Designing an antibody against an acidic face of UbiT

How can a protein grip a surface crowded with negative charge? Carboxylates are well solvated, so a binder that covers them must replace the water it strips away with salt bridges or hydrogen bonds. The site considered here, on the ubiquinone biosynthesis accessory factor UbiT from Gammaproteobacteria, is largely helical and mixes aspartates and glutamates with aromatic and aliphatic side chains. The binder is an antibody Fv.

All structures here are predictions, and every verdict on binding comes from scoring their interfaces, not from experiment.

Target sequence: MQSPFRLRHRAIESLPNLMKLNLKMMPFFMQKAVGERLLNQFFSDAIQDDELYFLEDKVMAILVKDLDYLLNITVQNGRISLLPLTAKADVTLSANHDDLVYMMTRFEDPDTLFFKRKLKIEGETALGLEAKNWLDSMELDILPNWCKTPLMQYAHELKRIEASLPESTAVLTP

Starting design: VH: EVQLQQSGAELVKPGASVKLSCTASGFPLILVTSHWVKQRPEKGLEWIGRIYPFKGDIKYDPKFQDKATITADTSSNTAYLQLSSLTSEDTAVYYCAGYDSARKIYWGQGTTLTVSS VL: DIQMTQSPASLSASVGETVTITCRASGNRIKKLAWYQQKQGKSPQLLVYNAKKLADGVPSRFSGSGSGTQYSLKINSLQPEDFGSYYCQHFAKRTFTFGGGTKLEIK

Predicted structure:
């Protein structure tokens, strides 16, 4: 049997593919029900403070490129709402899931990710700038305590795996 | 440098109208909610209303609903507060304040309005 | 609509003393509460935001506390430059609600 460290690394390396499969199998109505509950809980302070008003009647798409996942979000009556894939986005934020995790945990700042082209915002210029300003102002404590520790641990493991890859095996994995 | 520059002091007669201005520099006004605040001597700070040009959102405190009109001209980067049917109770310092999505607040220097016959 | 009740309306204290100003909301719990200092003839200056966080450049002798409907601004070891007016401010639904203010006079 492989050592616990090696098995843990293989399990974490498999997580993106497992997430991709599970998201692909989940119907939209389930994604909407669970996702809206989680997002409105996660960002309850931002909602209470009306920080997301710039999204009222606008659609932001979040494209998680390595998971092949598109999430259309809006704000309706002061709450986050998920829209089906057929919705027309006014702005699209795209990144790989690793970079989104790094941004949310502040392992990487949004300006660095934009400069490296790991994070892109395309669409309406004013809406894109509002979204970027909100991302720049986001603090780690906006997240509930029960998810901060697992998210931080995941970010650490992603960085550890990234640093341990030999150069020959790290080159361009599709 | 981020700055809100307000128009100069005004002396007006009762019953008249006045339009106060607040010009932003260092940031585009369309991305900022502009607030107006009234301060009479010994009465403290009173919120008048706001304008968020990106959404076309304007809201007034009910106390000022029939007194104040808030507008913005994003091409000149200027917000305006118009006060109508002036009385001595409108004599005050009026501040504009900008509040952006990064939760930073910027205050103008204030404009003194005196309503006197 | 939330009303903010601030007390005391005026306060006299000596340099070196510690003072506390309170602010009570009439409605639901408030998390986005700010404290402002205003010197005579000047614009209000932010001291505390999100109830407890000090604004940049604010001395550590200032502290905010509270939860639910009751909040406090504490000023430890008063200095001569702390003289002025203090206001609590609630921010919700992109509106400002101010408390009535506290005049801090130094003996």
């Amino acid at each position: 049997m492989q050592s616990p460290f090696r098995l843990r690394h293989r399990a974490i390396e498999s997580l993106p593919n497992l997430m991709k499969l599970n998201l692909k199998m989940m119907p939209f109505f389930m994604q909407k029900a669970v996702g809206e509950r989680l997002l409105n809980q996660f960002f309850s302070d931002a909602i209470q403070d009306d920080e997301l008003y710039f999204l009222e009647d606008k659609v932001m798409a979040i494209l998680v490129k390595d998971l092949d996942y598109l999430l259309n979000i809006t704000v309706q009556n002061g709450r986050i709402s998920l829209l089906p894939l057929t919705a027309k986005a006014d702005v699209t934020l795209s990144a790989n899931h690793d970079d989104l995790v790094y941004m949310m945990t502040r392992f990487e700042d949004p300006d660095t990710l934009f400069f490296k082209r790991k994070l892109k915002i395309e669409g309406e210029t004013a809406l894109g700038l509002e979204a970027k300003n909100w991302l720049d102002s986001m603090e780690l404590d906006i997240l509930p305590n029960w998810c901060k520790t697992p998210l931080m641990q995941y970010a650490h493991e992603l960085k550890r795996i990234e640093a341990s890859l030999p150069e020959s095996t790290a080159v361009l994995t599709p | 440098e981020v700055q809100l520059q307000q128009s100069g002091a005004e002396l007006v007669k009762p019953g008249a109208s006045v339009k106060l201005s607040c010009t932003a520099s260092g940031f585009p006004l369309i991305l900022v909610t502009s607030h107006w605040v009234k301060q009479r001597p010994e009465k403290g700070l009173e919120w008048i209303g706001r304008i968020y040009p990106f959404k076309g959102d304007i809201k007034y405190d009910p106390k000022f609903q029939d007194k104040a009109t808030i507008t913005a001209d994003t091409s000149s980067n200027t917000a305006y507060l118009q006060l109508s049917s002036l009385t001595s109770e409108d004599t005050a310092v009026y501040y504009c304040a900008g509040y952006d999505s990064a939760r930073k607040i910027y205050w103008g220097q204030g404009t003194t309005l005196t309503v006197s016959s | 609509d939330i009303q903010m009740t601030q007390s005391p309306a005026s306060l006299s204290a000596s340099v070196g003393e510690t003072v506390t100003i309170t602010c009570r909301a009439s409605g639901n719990r408030i998390k986005k509460l700010a404290w402002y200092q205003q010197k005579q003839g000047k614009s209000p200056q932010l001291l505390v935001y999100n109830a407890k966080k000090l604004a940049d450049g604010v001395p550590s002798r200032f502290s905010g506390s509270g939860s639910g409907t009751q909040y406090s601004l504490k000023i430890n070891s008063l200095q001569p430059e702390d003289f002025g007016s203090y206001y609590c401010q609630h921010f919700a639904k992109r509106t400002f609600t101010f408390g009535g203010g506290t005049k801090l006079e130094i003996k």

Numbering runs sequentially along each chain and follows no antibody scheme. Binder residues are marked VH or VL, and all others belong to the target. Each trial is made on, and compared with, the template, which is the best design so far and at first the starting design.

What happens when VH Phe54Val in CDR-H2 is combined with VL Lys93Asn in CDR-L3? Predicted binding is weaker, and the variant cannot be placed reliably on the target. In the template, VH Phe54 rests against the target's Phe54, Ala126 and Leu127, while VL Lys93 only grazes Gln48 and Asp50. Valine plausibly covers too little of that hydrophobic patch, but the trial cannot separate the two substitutions.

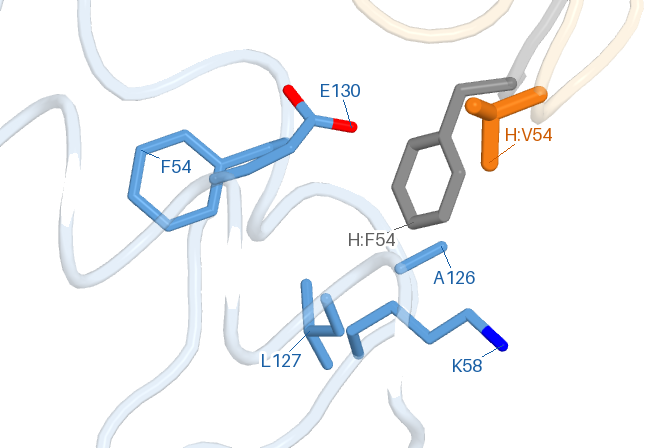
VH Phe54Val with target Phe54, Lys58, Ala126, Leu127 and Glu130; in the close-ups the old side chain is gray, the new one orange and the target's residues blue. These views use one predicted model apiece and draw its polar contacts as dashes; the discussion ignores those that don't recur across predictions.

What does VH Arg103Leu in CDR-H3 do? It is predicted to impair binding, and no dependable pose emerges. The arginine lies against Glu51, forms a salt bridge with it and hydrogen-bonds to the backbone of Ser137. Leucine can make neither polar interaction, which probably accounts for the loss.

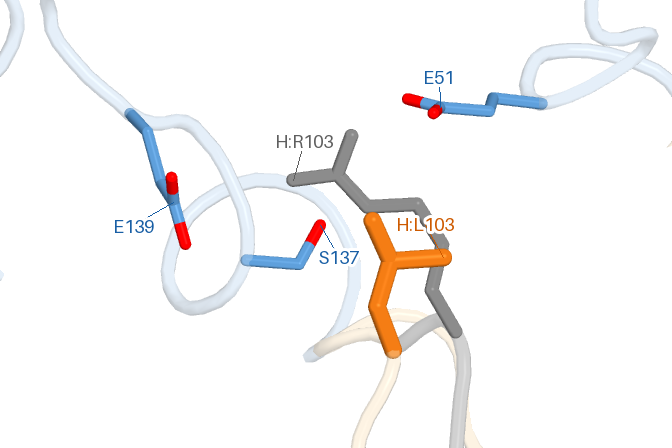
VH Arg103Leu with target Glu51, Ser137 and Glu139.

How does VL Arg94Lys in CDR-L3 fare? Predicted binding is weaker, with the complex left uncertain. The arginine packs against Asp50 and Tyr53. Lysine keeps the charge, so the missing feature may be the flat guanidinium group, which suits both an aromatic ring and a carboxylate.

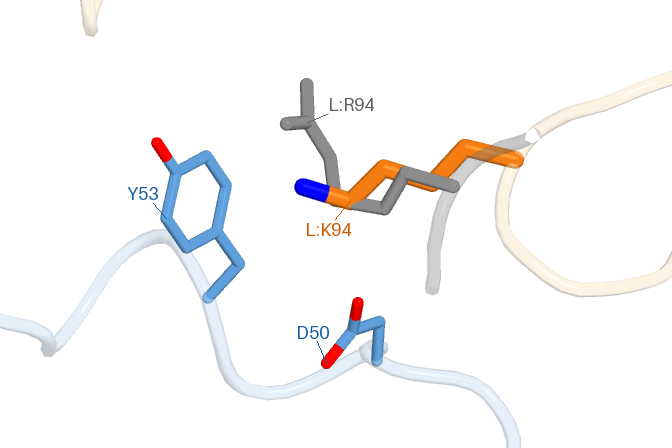
VL Arg94Lys with target Asp50 and Tyr53.

What if VH Tyr52Phe in CDR-H2 accompanies VL Arg94Lys? The pair is predicted to impair binding and yields no trustworthy pose. VH Tyr52 contacts the target's Tyr53 and Glu130 and hydrogen-bonds to the latter, which phenylalanine cannot do. However, the VL substitution is unfavorable alone, so this trial says little about the hydroxyl.

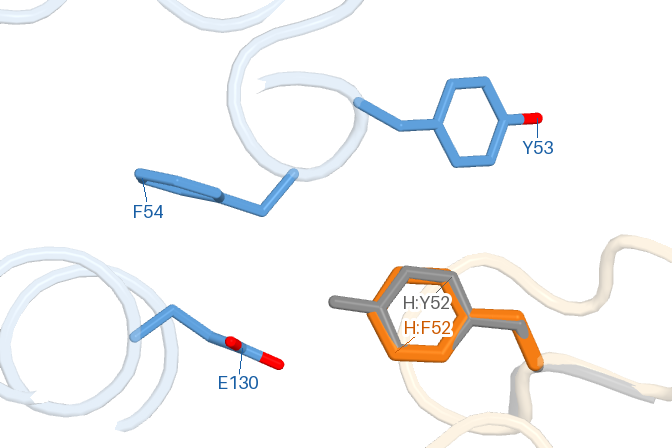
VH Tyr52Phe, laid onto the template's pose, with target Tyr53, Phe54 and Glu130.

What follows from VH Lys55Asn in CDR-H2 together with VL Arg29His in CDR-L1? Predicted binding is weaker, and the binding mode is in doubt. VH Lys55 lies along Tyr53 and reaches the backbone of Glu56 with a hydrogen bond, whereas VL Arg29 just brushes Gln48. Asparagine may be too short for that job, but both substitutions also remove positive charge facing an acidic site, and either could be responsible.

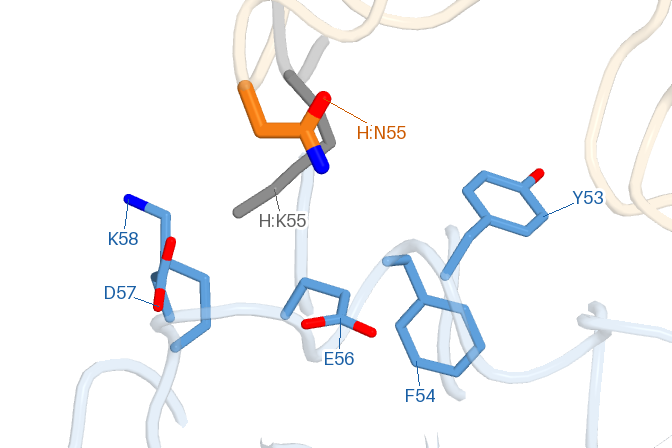
VH Lys55Asn with target Tyr53, Phe54, Glu56, Asp57 and Lys58.

What is the effect of VH Asp57Leu in CDR-H2? Binding is predicted to be weaker, and the model finds no convincing placement. The aspartate packs against Tyr53, which leucine might seem able to do as well, so the contacts do not explain the result. A small polar side chain may suit this loop better.

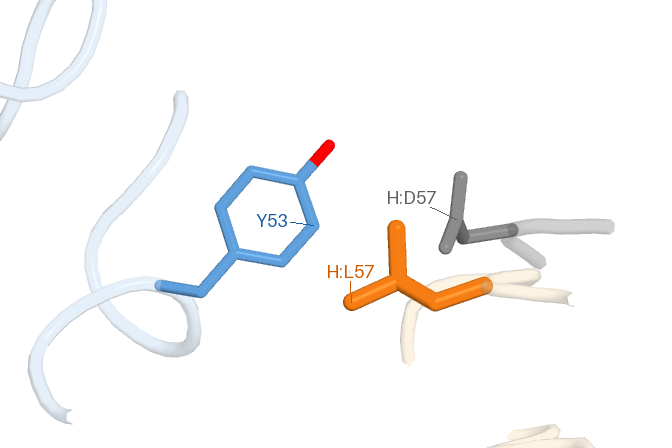
VH Asp57Leu with target Tyr53.

How does VL Lys93Tyr compare with the template? It is predicted to impair binding, and its pose is unreliable. The lysine's faint contacts with Gln48 and Asp50 offer little explanation. Losing a positive charge near the target's acids could matter, as could the bulk of the ring.

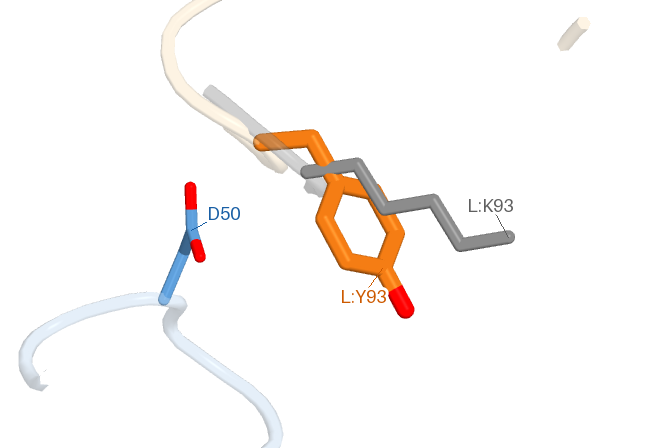
VL Lys93Tyr with target Asp50.

What comes of VL Arg94Glu? Predicted binding is weaker, with no well-defined complex. Glutamate would put a negative charge beside Asp50 and give up the arginine's packing there and on Tyr53. Repulsion is plausible, but since lysine also falls short, charge is unlikely to be the whole story.

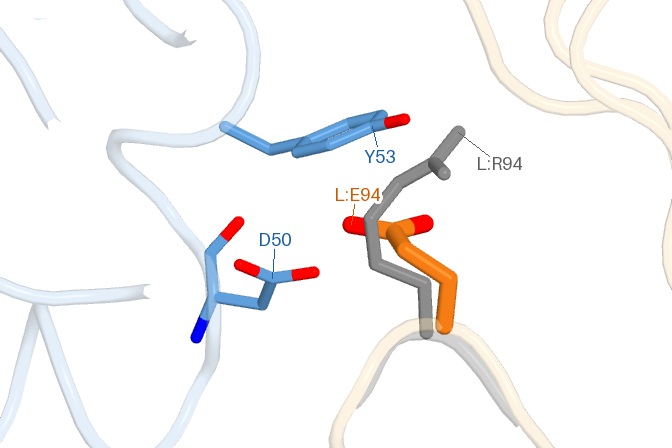
VL Arg94Glu, laid onto the template's pose, with target Asp50 and Tyr53.

What does VH Leu31Val in CDR-H1 bring? Predicted binding is much stronger, and this variant becomes the template. Valine touches the same residues as leucine: Ala126, Leu129 and Glu130. The differences lie elsewhere, as VH Ile30 gains contact with Ala126 and VH Asp57 a hydrogen bond to Tyr53, while VL Arg94 loses its packing on Asp50. The shorter side chain may let the loop settle more snugly against the helix.

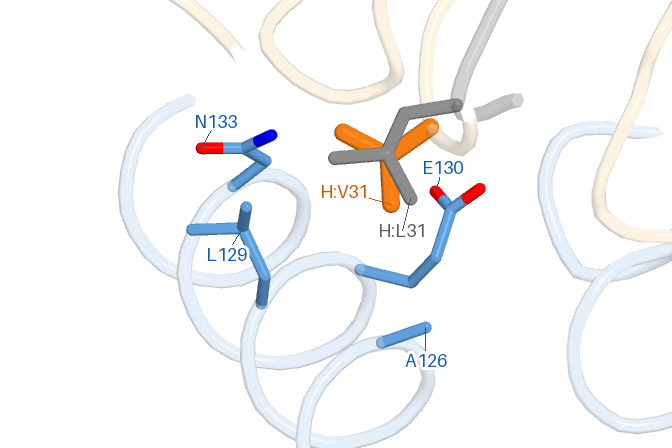
VH Leu31Val with target Ala126, Leu129, Glu130 and Asn133.

What happens with VH Ile30Leu in CDR-H1 plus VH Arg103Gly? Together they are predicted to impair binding. Leucine scarcely reaches Ala126, against which the isoleucine packs. Glycine makes no steady contact, giving up the salt bridge to Glu51 and the hydrogen bond to the Ser137 backbone, and the bond from VH Asp57 to Tyr53 also disappears. Both substitutions shed contacts, so neither can be singled out.

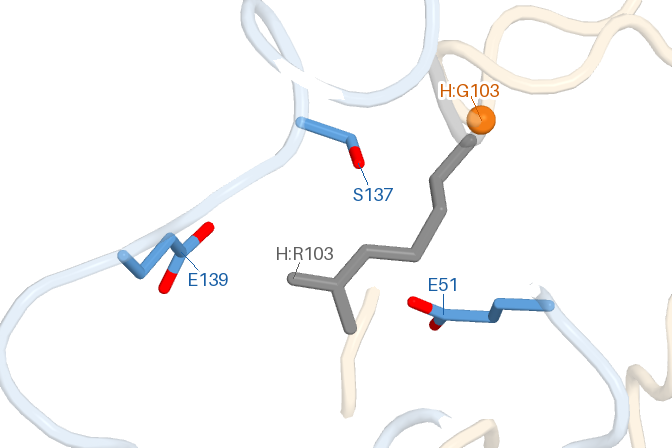
VH Arg103Gly with target Glu51, Ser137 and Glu139.

How does VH Tyr52Phe behave on its own? Predicted binding is far weaker, and the pose becomes uncertain. Phenylalanine keeps the ring that lies against Tyr53 and Glu130 but lacks the hydroxyl that bonds to Glu130. With the substitution isolated, the likely reading is that this carboxylate needs a hydrogen-bond donor when a ring covers it.

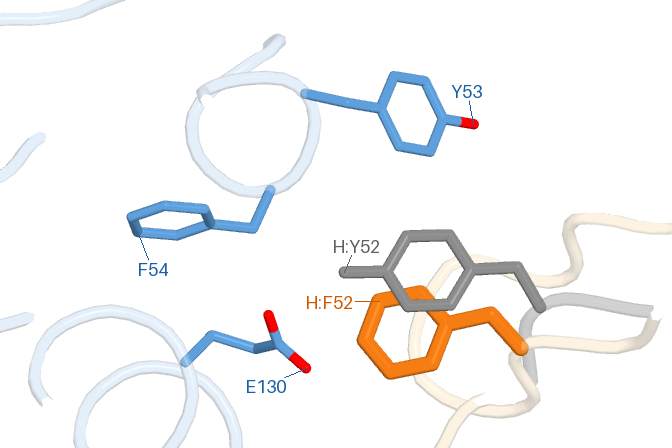
VH Tyr52Phe with target Tyr53, Phe54 and Glu130.

What results from VH Ser101Arg in CDR-H3 with VL Phe91Tyr in CDR-L3? The pair is predicted to improve binding, and both join VH Leu31Val in the template. The serine hydrogen-bonds to Glu130 and touches Asn133. Arginine instead forms a salt bridge with Glu130 and packs against the target's Phe54, Asn133 and Trp134, a good chemical match for an acid flanked by rings. VL residue 91 has no steady target contact in either form.

Elsewhere, VH Tyr99 gains a hydrogen bond to Glu51, VL Ala92 meets Asp49, and VL Lys93 forms a backbone-to-backbone hydrogen bond with Asp49. VH Asp57 loses its bond to Tyr53, and VH Arg103 its salt bridge to Glu51. The new arginine is the more obvious contributor, but it is not tested alone, and VL Tyr91 could help indirectly.

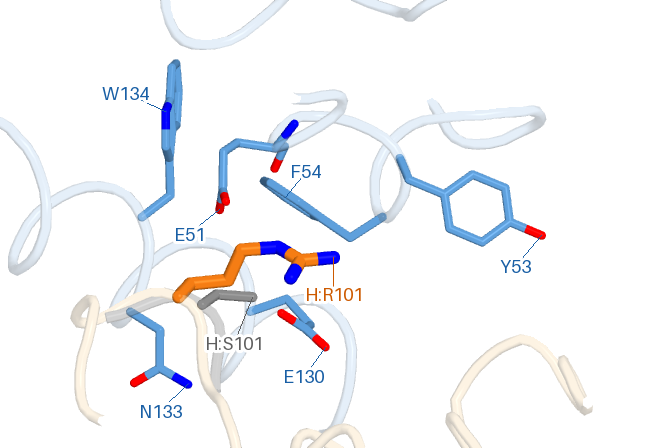
VH Ser101Arg with target Glu51, Tyr53, Phe54, Glu130, Asn133 and Trp134.

What if VH Phe54Arg is paired with VL Lys93Tyr? Predicted binding is much weaker. The arginine keeps contact with Ala126, Leu127 and Glu130 and adds a salt bridge to Glu130. But it trades packing on the target's Phe54 for a hydrogen bond to that residue's backbone, and it comes close to the positive Lys58. VL Tyr93 packs on the target's Glu51, Tyr53 and Phe54, abandoning the lysine's contacts with Asp49 and Asp50, including the backbone hydrogen bond.

VL Arg94 also loses a hydrogen bond to the Asp50 backbone, while VH Tyr52 gains contact with the target's Phe54 and VH Asp57 regains its bond to Tyr53. Charge repulsion and a displaced CDR-L3 could both contribute, and the VL substitution is already unfavorable in the starting design.

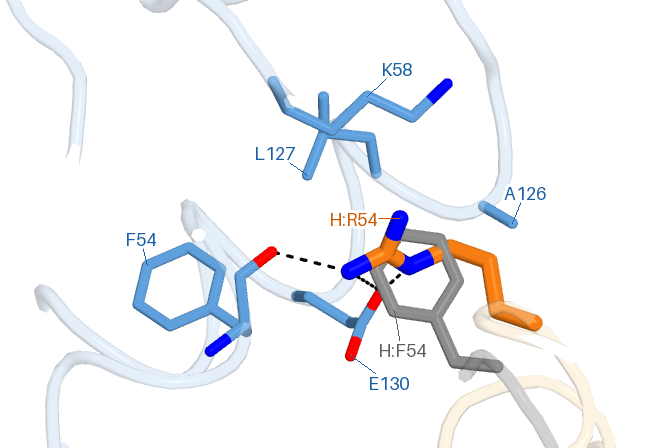
VH Phe54Arg with target Phe54, Lys58, Ala126, Leu127 and Glu130.

How do VH Asp100Asn in CDR-H3 and VL Lys31Arg in CDR-L1 perform together? Predicted binding is about the same, and the template stays. VH residue 100 only skims Asn133 in either form. VL Lys31 hardly reaches Asp45 and Asp49, whereas arginine packs against Asp45, hydrogen-bonds to its backbone and forms a salt bridge with Asp49. These additions bring no net gain, although the two substitutions might offset each other.

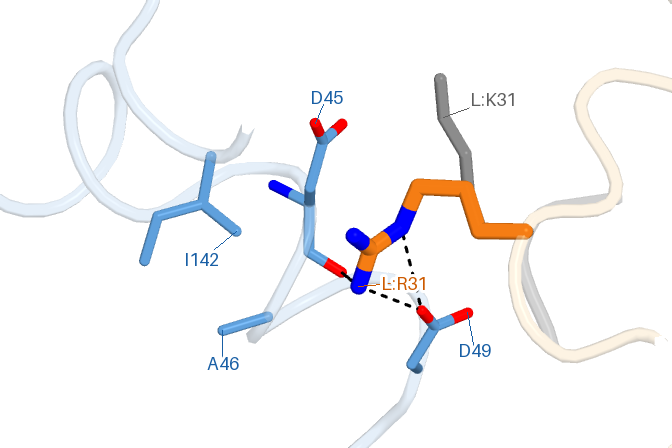
VL Lys31Arg with target Asp45, Ala46, Asp49 and Ile142.

What does VH Val31Tyr do? It is predicted to impair binding severely. Valine sits against Leu129 and Glu130 in this template, while tyrosine touches only Ala126, and VH Tyr99 loses its hydrogen bond to Glu51. Since valine also outperforms leucine, the space against this helix appears to favor a compact side chain.

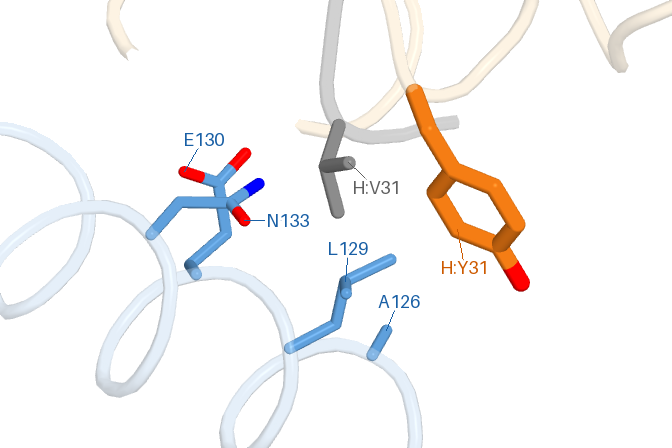
VH Val31Tyr with target Ala126, Leu129, Glu130 and Asn133.

What about VL Lys31Arg alone? Predicted binding is essentially unchanged, so it is not carried forward. Where lysine makes only glancing contact, arginine forms salt bridges with Asp45 and Asp49, hydrogen-bonds to Gln48 and packs against Asp45 and Gln48. Meanwhile, VL Arg94 loses its hydrogen bond to the Asp50 backbone. That loss, or the cost of desolvating the charges, may cancel the gain.

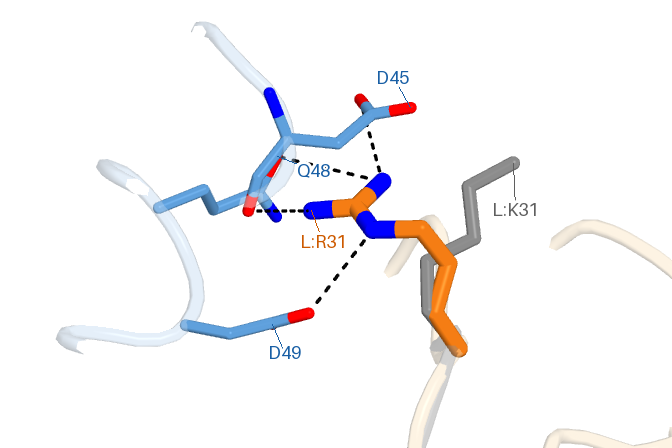
VL Lys31Arg with target Asp45, Gln48 and Asp49.

The best design overall carries VH Leu31Val, VH Ser101Arg and VL Phe91Tyr. Its predicted binding is much stronger than the starting design's, and its interface is modelled with confidence.

Final design: VH: EVQLQQSGAELVKPGASVKLSCTASGFPLIVVTSHWVKQRPEKGLEWIGRIYPFKGDIKYDPKFQDKATITADTSSNTAYLQLSSLTSEDTAVYYCAGYDRARKIYWGQGTTLTVSS VL: DIQMTQSPASLSASVGETVTITCRASGNRIKKLAWYQQKQGKSPQLLVYNAKKLADGVPSRFSGSGSGTQYSLKINSLQPEDFGSYYCQHYAKRTFTFGGGTKLEIK

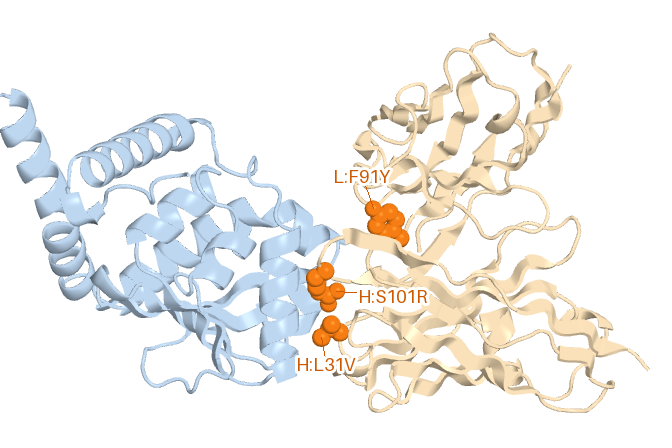
The whole final complex, with the target pale blue, the binder pale orange and the side chains that differ from the start as orange spheres.

What, then, does this target want from a binder? The predictions favor an interface centered on Glu130 and the nonpolar surface around it. The clearest preferences are a compact valine at VH 31 against Leu129 and Glu130, and a tyrosine at VH 52 whose hydroxyl bonds to Glu130. With less certainty, because they are varied only in pairs, the predictions also favor VH Arg101 reaching Glu130 and Trp134, VH Phe54 on the hydrophobic patch, VH Ile30 at Ala126 and VH Lys55 along Tyr53.

Along the stretch from Asp49 to Tyr53, they favor keeping VL Lys93, VL Arg94 and VH Asp57. VH Arg103 is preferred to leucine in the starting design, though its salt bridge is absent from the final one. The changes to avoid are bulk at VH 31, loss of the VH 52 hydroxyl, leucine at VH 57, tyrosine at VL 93, lysine or glutamate at VL 94, and probably a positive charge near the target's Lys58. Extra salt bridges from VL 31 bring no predicted benefit, so even on this acidic surface, fit appears to matter as much as charge.